Biochemist: The target is an ABM domain-containing protein from Sordariomycetes.

Target sequence: MASETPALSVHVKITVDPTKTDDFLKALRPTYEHVIAEPKNTFFELYRGTTPGVFVIVENWNADSDYMFNVQIKKDYYRPYHAALKDMLLKPVEHEIYSRMPGNEWTSVKQDS

Starting binder: SDFRRKFLEDAVKKMVEILKSGNFTDEDRFNMWYFLQQYEGSDEVDEAFKEAIKEDPEAKEALADFLEKNSDFFLDLLE

Folding the sequences together gives this model.
């Protein structure tokens, strides 16, 4: 009975006032830079939805949910982003939690030339 | 306004039901924590929680337990 390396994916759906999408991106940038510097963060990508004001973030972590709740989400660098976001949201941010498939058996990431 | 107030009230009711059940997922934990953080200091949400736990000690205890384990921000609602 052995503990495996935890591998979590958090999918975050954010719905902001469409007139505030530039402000949203500005508010997210510093938090993004802190998050990608975390040793446990292994992936971060922001997607724009087909409906104006909708964004999705996919975040992968070498961490379990307890680490996310007890350590990661409590970091102070989220505070300015969360404060700014309150004035932009049309509805609560939505989260989905997944376990990553083991190893990189189902991962393919390619760089543009 | 009235539309947003009703939406927030319904979200609070759902959250209290999940907490009382004692049976919630990691997704529920994330969504509940972020909802509380996003609406910290909102009079509308504060009043909705007060109403949802009014004369319901099971709901009040469940909310207090969640806040103690997952957030320091909201303990004032329970005092």
């Amino acid at each position: 009975m052995a503990s495996e390396t935890p591998a979590l994916s958090v999918h975050v759906k954010i719905t902001v006032d469409p007139t505030k999408t530039d402000d949203f991106l500005k508010a997210l940038r510093p938090t993004y830079e802190h998050v990608i510097a975390e040793p446990k963060n292994t992936f971060f990508e922001l997607y724009r939805g087909t409906t104006p004001g909708v964004f999705v973030i996919v975040e992968n972590w070498n961490a379990d949910s307890d680490y996310m709740f007890n350590v990661q989400i409590k970091k102070d660098y989220y505070r300015p982003y969360h404060a700014a976001l309150k004035d932009m949201l049309l509805k609560p941010v939505e989260h989905e939690i997944y376990s990553r498939m083991p190893g990189n058996e189902w991962t393919s990431v390619k760089q543009d030339s | 306004s009235d539309f947003r107030r009703k939406f927030l009230e319904d979200a609070v009711k759902k959250m209290v039901e999940i907490l009382k059940s004692g049976n919630f997922t990691d997704e529920d934990r994330f969504n509940m924590w972020y909802f509380l953080q996003q609406y910290e200091g909102s009079d509308e949400v504060d009043e909705a929680f007060k109403e949802a736990i009014k004369e319901d000690p099971e709901a009040k205890e469940a909310l207090a337990d969640f806040l103690e384990k997952n957030s320091d921000f909201f303990l004032d609602l329970l005092e």

Structural biologist: All the structures and outcomes here are computed predictions, plausible but untested by measurement.

Biochemist: The first candidate has arginine in place of Lys60, in binder helix 4, with no stable target contact. Is the interaction likely to be reinforced?

Structural biologist: Yes, likely reinforced, making this the running best. Arginine has no stable contact either, so the interface doesn't explain the gain.

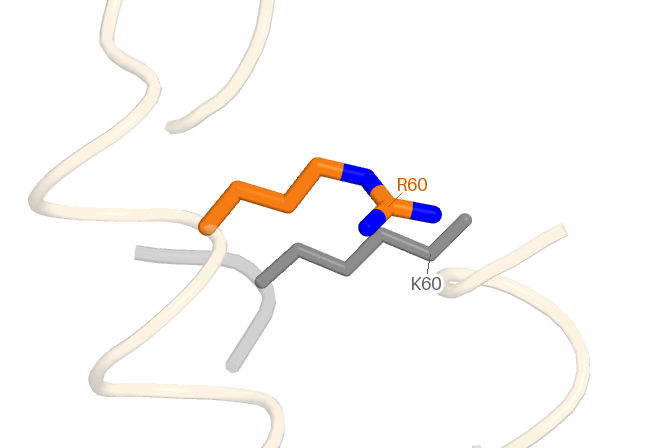
Arginine in place of Lys60, with no target residue near enough to draw; close-ups show old side chains gray, new ones orange and target residues blue. Only one of the repeated predictions is pictured each time, with dashes for its possible hydrogen bonds; the description keeps to bonds found in a majority of the models.

Biochemist: In binder helix 2, take serine in place of Glu27, valine in place of Arg29 and asparagine in place of Gln37. On the target, Glu27 touches Glu96 and Ile97, Arg29 meets Asp66 and Phe69, and Gln37 meets His82 and Lys86. Does predicted affinity improve?

Structural biologist: No, predicted affinity drops. Serine keeps a hydrogen bond to the target's Ile97 backbone, but valine loses the Asp66 salt bridge and asparagine leaves His82. Shorter reach may matter, though no edit is isolated.

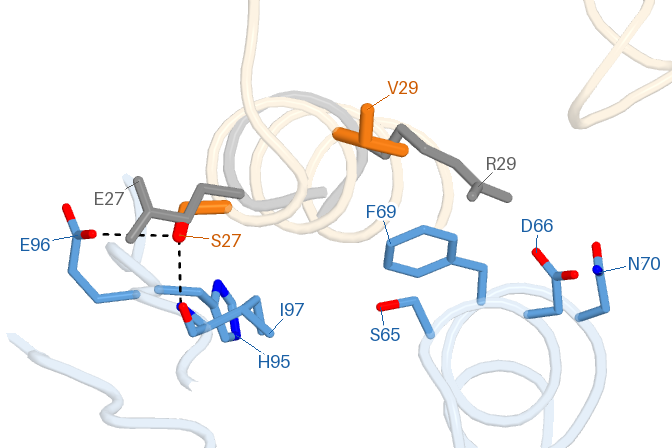
Serine in place of Glu27 and valine in place of Arg29, near target Asp66, Phe69, Glu96 and Ile97.

Biochemist: How would you classify histidine alone in place of Glu27, which hydrogen-bonds to the target's Ile97 backbone: enhancing, neutral or detrimental?

Structural biologist: Detrimental, in the model. Histidine still touches the target's Glu96 but loses Ile97, suggesting that the ring fits this strand poorly.

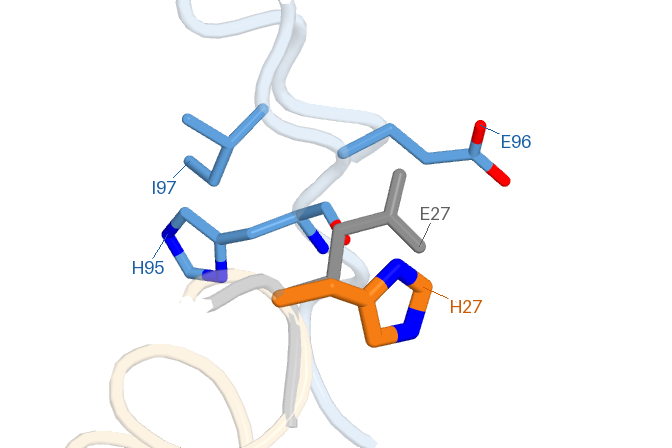
Histidine in place of Glu27, beside target His95, Glu96 and Ile97.

Biochemist: Consider valine in place of that same Glu27, plus methionine in place of Phe35, which rests on the target's Pro92. Should I expect binding to hold or change?

Structural biologist: Expect a large change for the worse. No reliable pose emerges, so contacts can't explain it, and either edit could be responsible.

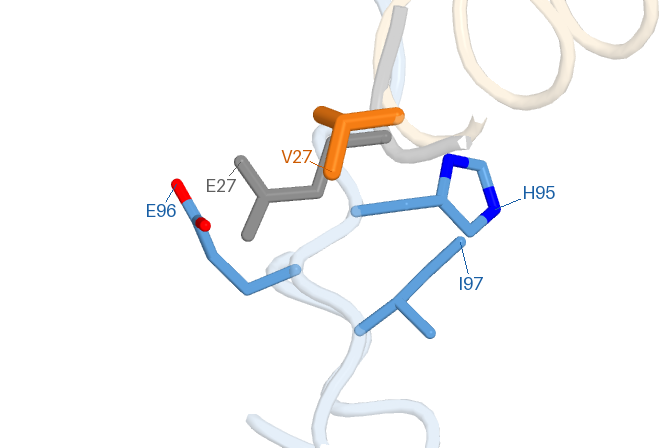
Valine in place of Glu27, with target His95, Glu96 and Ile97.

Biochemist: Arg29 pairs with the target's Asp66 and lies against Phe69. Is phenylalanine in its place likely to reinforce the interaction?

Structural biologist: No, it likely undermines it severely. The binder's placement becomes uncertain. Perhaps a rigid ring cannot fit where a flexible, charged chain does.

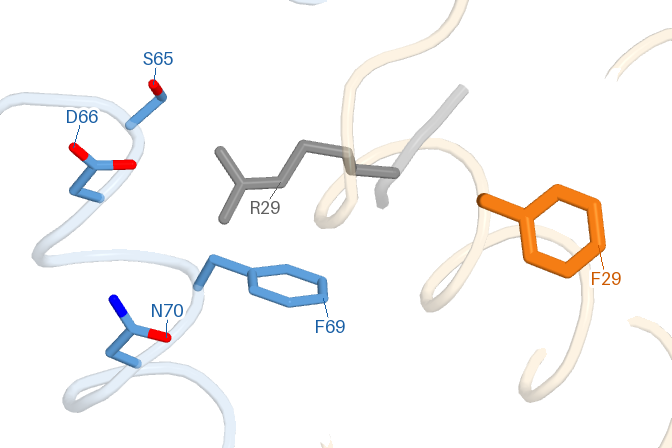
Phenylalanine in place of Arg29, overlaid on the earlier pose near target Asp66 and Phe69.

Biochemist: What about serine in place of that Arg29, with serine in place of Glu40, a loop residue grazing the target's Lys86? Does modelled affinity improve?

Structural biologist: No, modelled affinity drops. Ser29 touches the target's Phe69 without the salt bridge, and Ser40 has no lasting contact. Lost length or charge at either position could contribute.

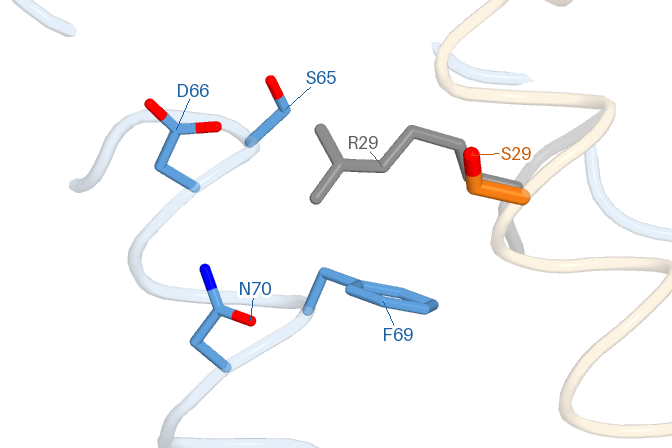
Serine in place of Arg29, near target Asp66 and Phe69.

Biochemist: Classify valine in place of Phe30, tryptophan in place of Tyr34 and leucine in place of Phe66. On the target, Phe30 covers Met68, Phe69, His95 and Ile97, Tyr34 touches Ile73 and His95, and Phe66 brushes Phe69.

Structural biologist: Predicted to be detrimental. Val30 loses the target's Met68, Trp34 trades Ile73 for His82, Leu89 and Val93, and Leu66 has no stable contact. The binder's Gln37 and Gln38 lose hydrogen bonds, so tryptophan's bulk may displace its neighbours.

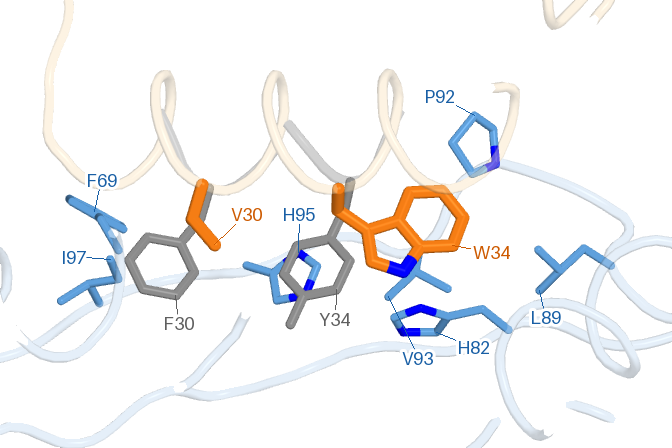
Tryptophan in place of Tyr34 and valine in place of Phe30, facing target Phe69, His82, Val93, His95 and Ile97.

Biochemist: Now take lysine in place of Arg29, the partner of target Asp66 and Phe69, and valine in place of Gln38, which touches target Leu89 and hydrogen-bonds to Val93's backbone. Should I expect binding to change?

Structural biologist: Yes, a predicted change for the better, and both edits join the running best. Lysine keeps the target's Phe69 without a salt bridge, so that bridge appears dispensable. Valine settles against His82, Leu85 and Lys86, where a compact nonpolar group plausibly fits well. The edits share the credit.

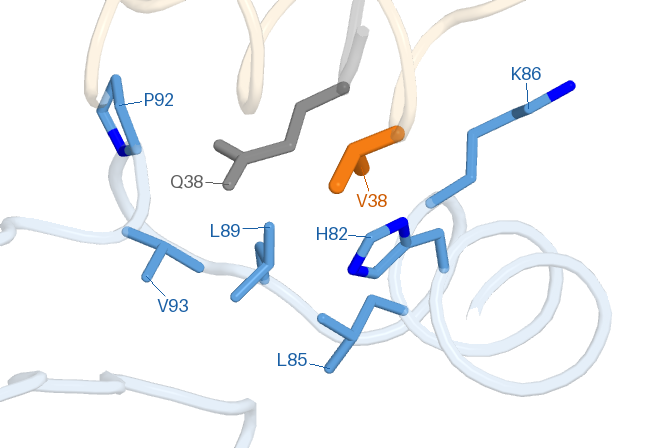
Valine in place of Gln38, with target His82, Leu85, Lys86, Leu89 and Val93.

Biochemist: Tyr39 now leans on the target's Lys86. Is valine in its place likely to reinforce the interaction?

Structural biologist: No, it likely undermines it. Valine has no stable contact, and the binder's Glu40 loses a salt bridge to target Arg79. Valine is probably too short to reach.

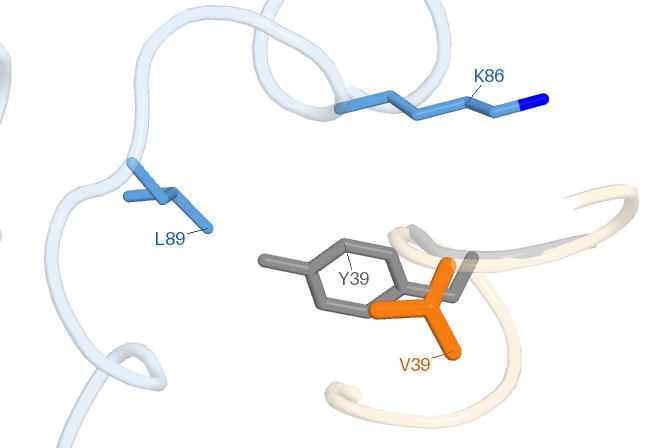
Valine in place of Tyr39, near target Lys86 and Leu89.

Biochemist: Take asparagine in place of Phe7, in helix 1, and leucine in place of Tyr34. Phe7 covers the target's Leu90, Lys91 and Pro92; Tyr34 now hydrogen-bonds to its His82 and touches Ile73, Leu85, Val93 and His95. Does computed affinity improve?

Structural biologist: Yes, computed affinity improves, giving a new running best. Asparagine hydrogen-bonds to the target's Leu90 backbone, while the binder's Arg4 gains Leu89's backbone and Ala11 reaches Pro92. Leucine retains His82, Val93 and His95. Smaller residues may let both helices seat better, though neither edit is tested alone.

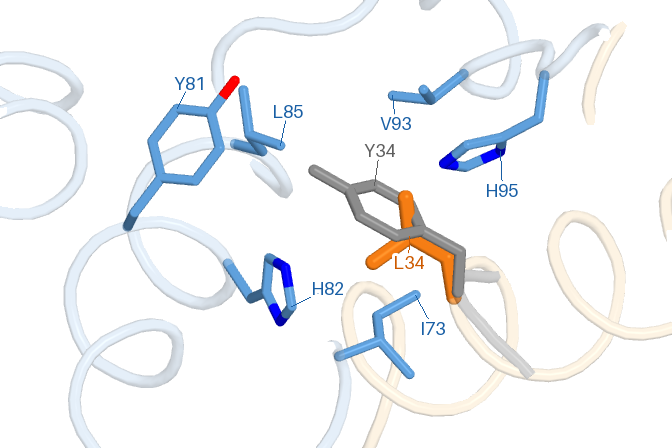
Leucine in place of Tyr34, among target Ile73, His82, Val93 and His95.

Biochemist: Classify isoleucine in place of Arg4, arginine in place of Lys29 and glutamate in place of Val38. On the target, Arg4 hydrogen-bonds to the Lys86 and Leu89 backbones, Lys29 touches Phe69, and Val38 meets His82, Leu85 and Lys86.

Structural biologist: Detrimental, by prediction. Isoleucine touches the target's Leu90 but cannot supply arginine's hydrogen bonds. Arg29 meets only Phe69, and Glu38 exchanges Leu85 and Lys86 for Val93. Lost backbone bonds and a charge in a partly nonpolar patch are both plausible costs.

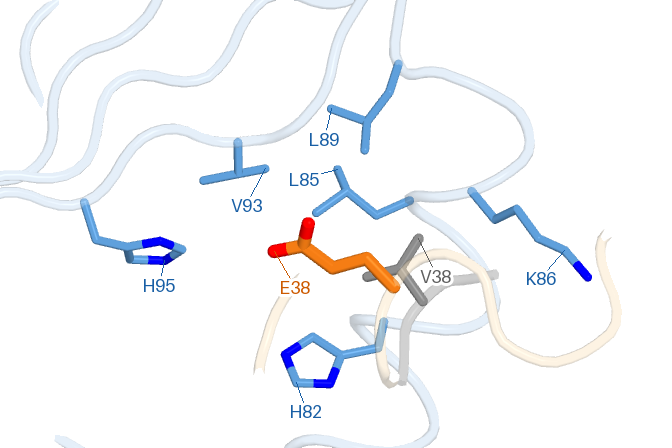
Glutamate in place of Val38, near target His82, Leu85, Lys86 and Val93.

Biochemist: Should I expect a change with tyrosine in place of Asn7, which bonds to the target's Leu90 backbone, and glycine in place of Ala11, which touches its Pro92?

Structural biologist: Yes, expect weaker binding. Tyrosine spreads over the target's loop and bonds to Leu89's backbone, but the binder's Arg4 loses its bond there. Glycine gives up Pro92 and may also loosen the helix.

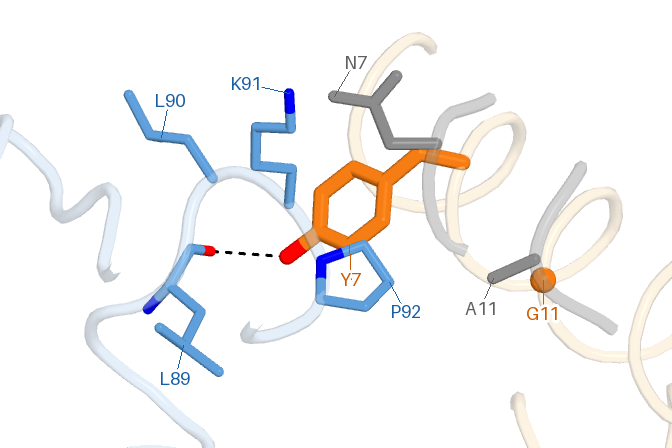
Tyrosine in place of Asn7 and glycine in place of Ala11, beside target Leu89, Leu90, Lys91 and Pro92.

Biochemist: Consider methionine in place of Phe30, tyrosine in place of Trp33 and phenylalanine in place of Tyr39. On the target, Phe30 covers Met68, Phe69, Ile73, His95 and Ile97; Trp33 meets Phe69, Ile73, Lys74 and His82; Tyr39 touches Lys86. Is the interaction likely to be reinforced?

Structural biologist: Yes, likely reinforced, and all three enter the running best. Met30 keeps the target's Ile73, His95 and Ile97, Tyr33 gives up only His82, and Phe39 adds Leu89. Methionine's flexibility and a more nonpolar ring at 39 may improve the fit, but their contributions are inseparable.

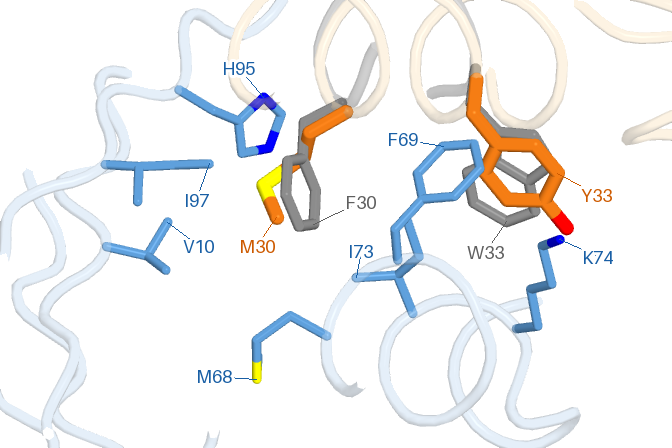
Methionine in place of Phe30 and tyrosine in place of Trp33, facing target Phe69, Ile73, Lys74, His95 and Ile97.

Biochemist: Does predicted affinity improve with aspartate in place of Phe39, which lies against target Lys86 and Leu89, and leucine in place of Glu40, which has a backbone hydrogen bond with that lysine?

Structural biologist: No, predicted affinity drops sharply. Leucine preserves the bond, but aspartate only skims the target. Losing the ring's nonpolar surface is the likelier cause, as valine at 39 also suggests.

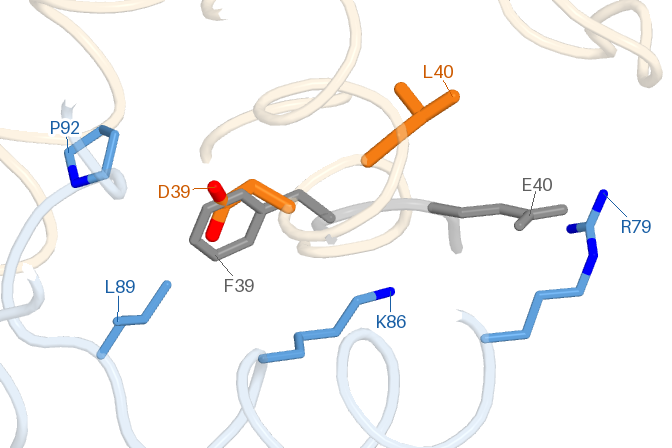
Aspartate in place of Phe39 and leucine in place of Glu40, near target Arg79, Lys86, Leu89 and Pro92.

Biochemist: Classify glycine in place of Arg4, lysine in place of Glu27 and valine in place of Phe73. On the target, Arg4 holds the Lys86 and Leu89 backbones, Glu27 meets Glu96 and Ile97, and Phe73, from a binder loop, touches Arg79.

Structural biologist: Detrimental, as modelled. Lysine gains a salt bridge to the target's Glu96 but loses the bond to Ile97's backbone, while glycine and valine lose their contacts. The new charge pair apparently cannot compensate.

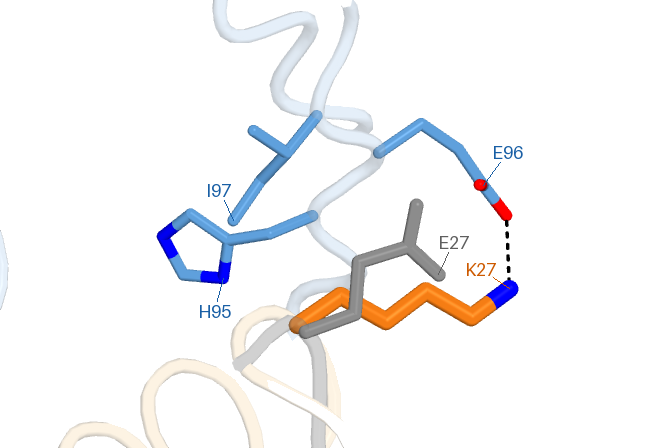
Lysine in place of Glu27, beside target His95, Glu96 and Ile97.

Biochemist: Should I expect a change with alanine in place of Gln37, which touches target His82, and histidine in place of the binder's Asn70, which touches target Phe69?

Structural biologist: Expect binding to stay about intact, so the running best stands. Alanine just brushes the target's His82, while histidine keeps Phe69 and adds a backbone hydrogen bond with Lys74. The edits may be minor or may cancel.

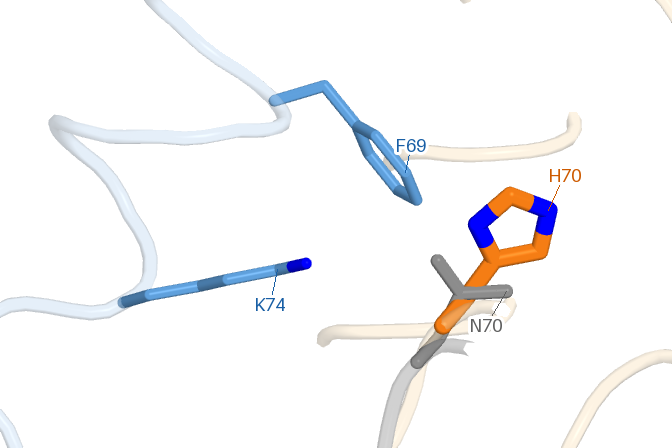
Histidine in place of the binder's Asn70, near target Phe69 and Lys74.

Biochemist: Which design is best overall?

Structural biologist: The one carrying Asn7, Lys29, Met30, Tyr33, Leu34, Val38, Phe39 and Arg60. It is predicted to bind far better than the start, with a confidently modelled interface.

Final sequence: SDFRRKNLEDAVKKMVEILKSGNFTDEDKMNMYLFLQVFEGSDEVDEAFKEAIKEDPEAREALADFLEKNSDFFLDLLE

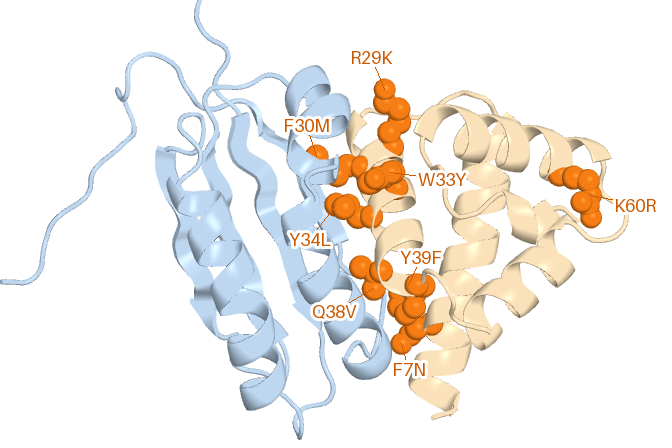
The final complex, with the target pale blue, the binder pale orange and side chains differing from the start as orange spheres.

Biochemist: What does this target want from a binder?

Structural biologist: The predictions favor an interface carried by helix 2. Glu27 and Asn31 hydrogen-bond to the target's strand backbone at Ile97 and His95. Flexible or moderately sized nonpolar residues, Met30 and Leu34, cover its Ile73 and His95, with Tyr33 against Phe69 and Lys74. Position 29 suits a long, flexible, positive side chain, 38 a compact nonpolar one, and 39 an aromatic ring reaching the target's Lys86 and Leu89. In helix 1, they favor hydrogen-bond donors at 4 and 7 for the target's loop backbone, and alanine at 11 beside its Pro92.

They most clearly disfavor histidine at 27, phenylalanine at 29 and valine at 39. With less certainty, because the edits come in groups, they disfavor other replacements of Glu27, removal of Arg4, glycine at 11, tryptophan at 34 and acidic residues at 38 or 39.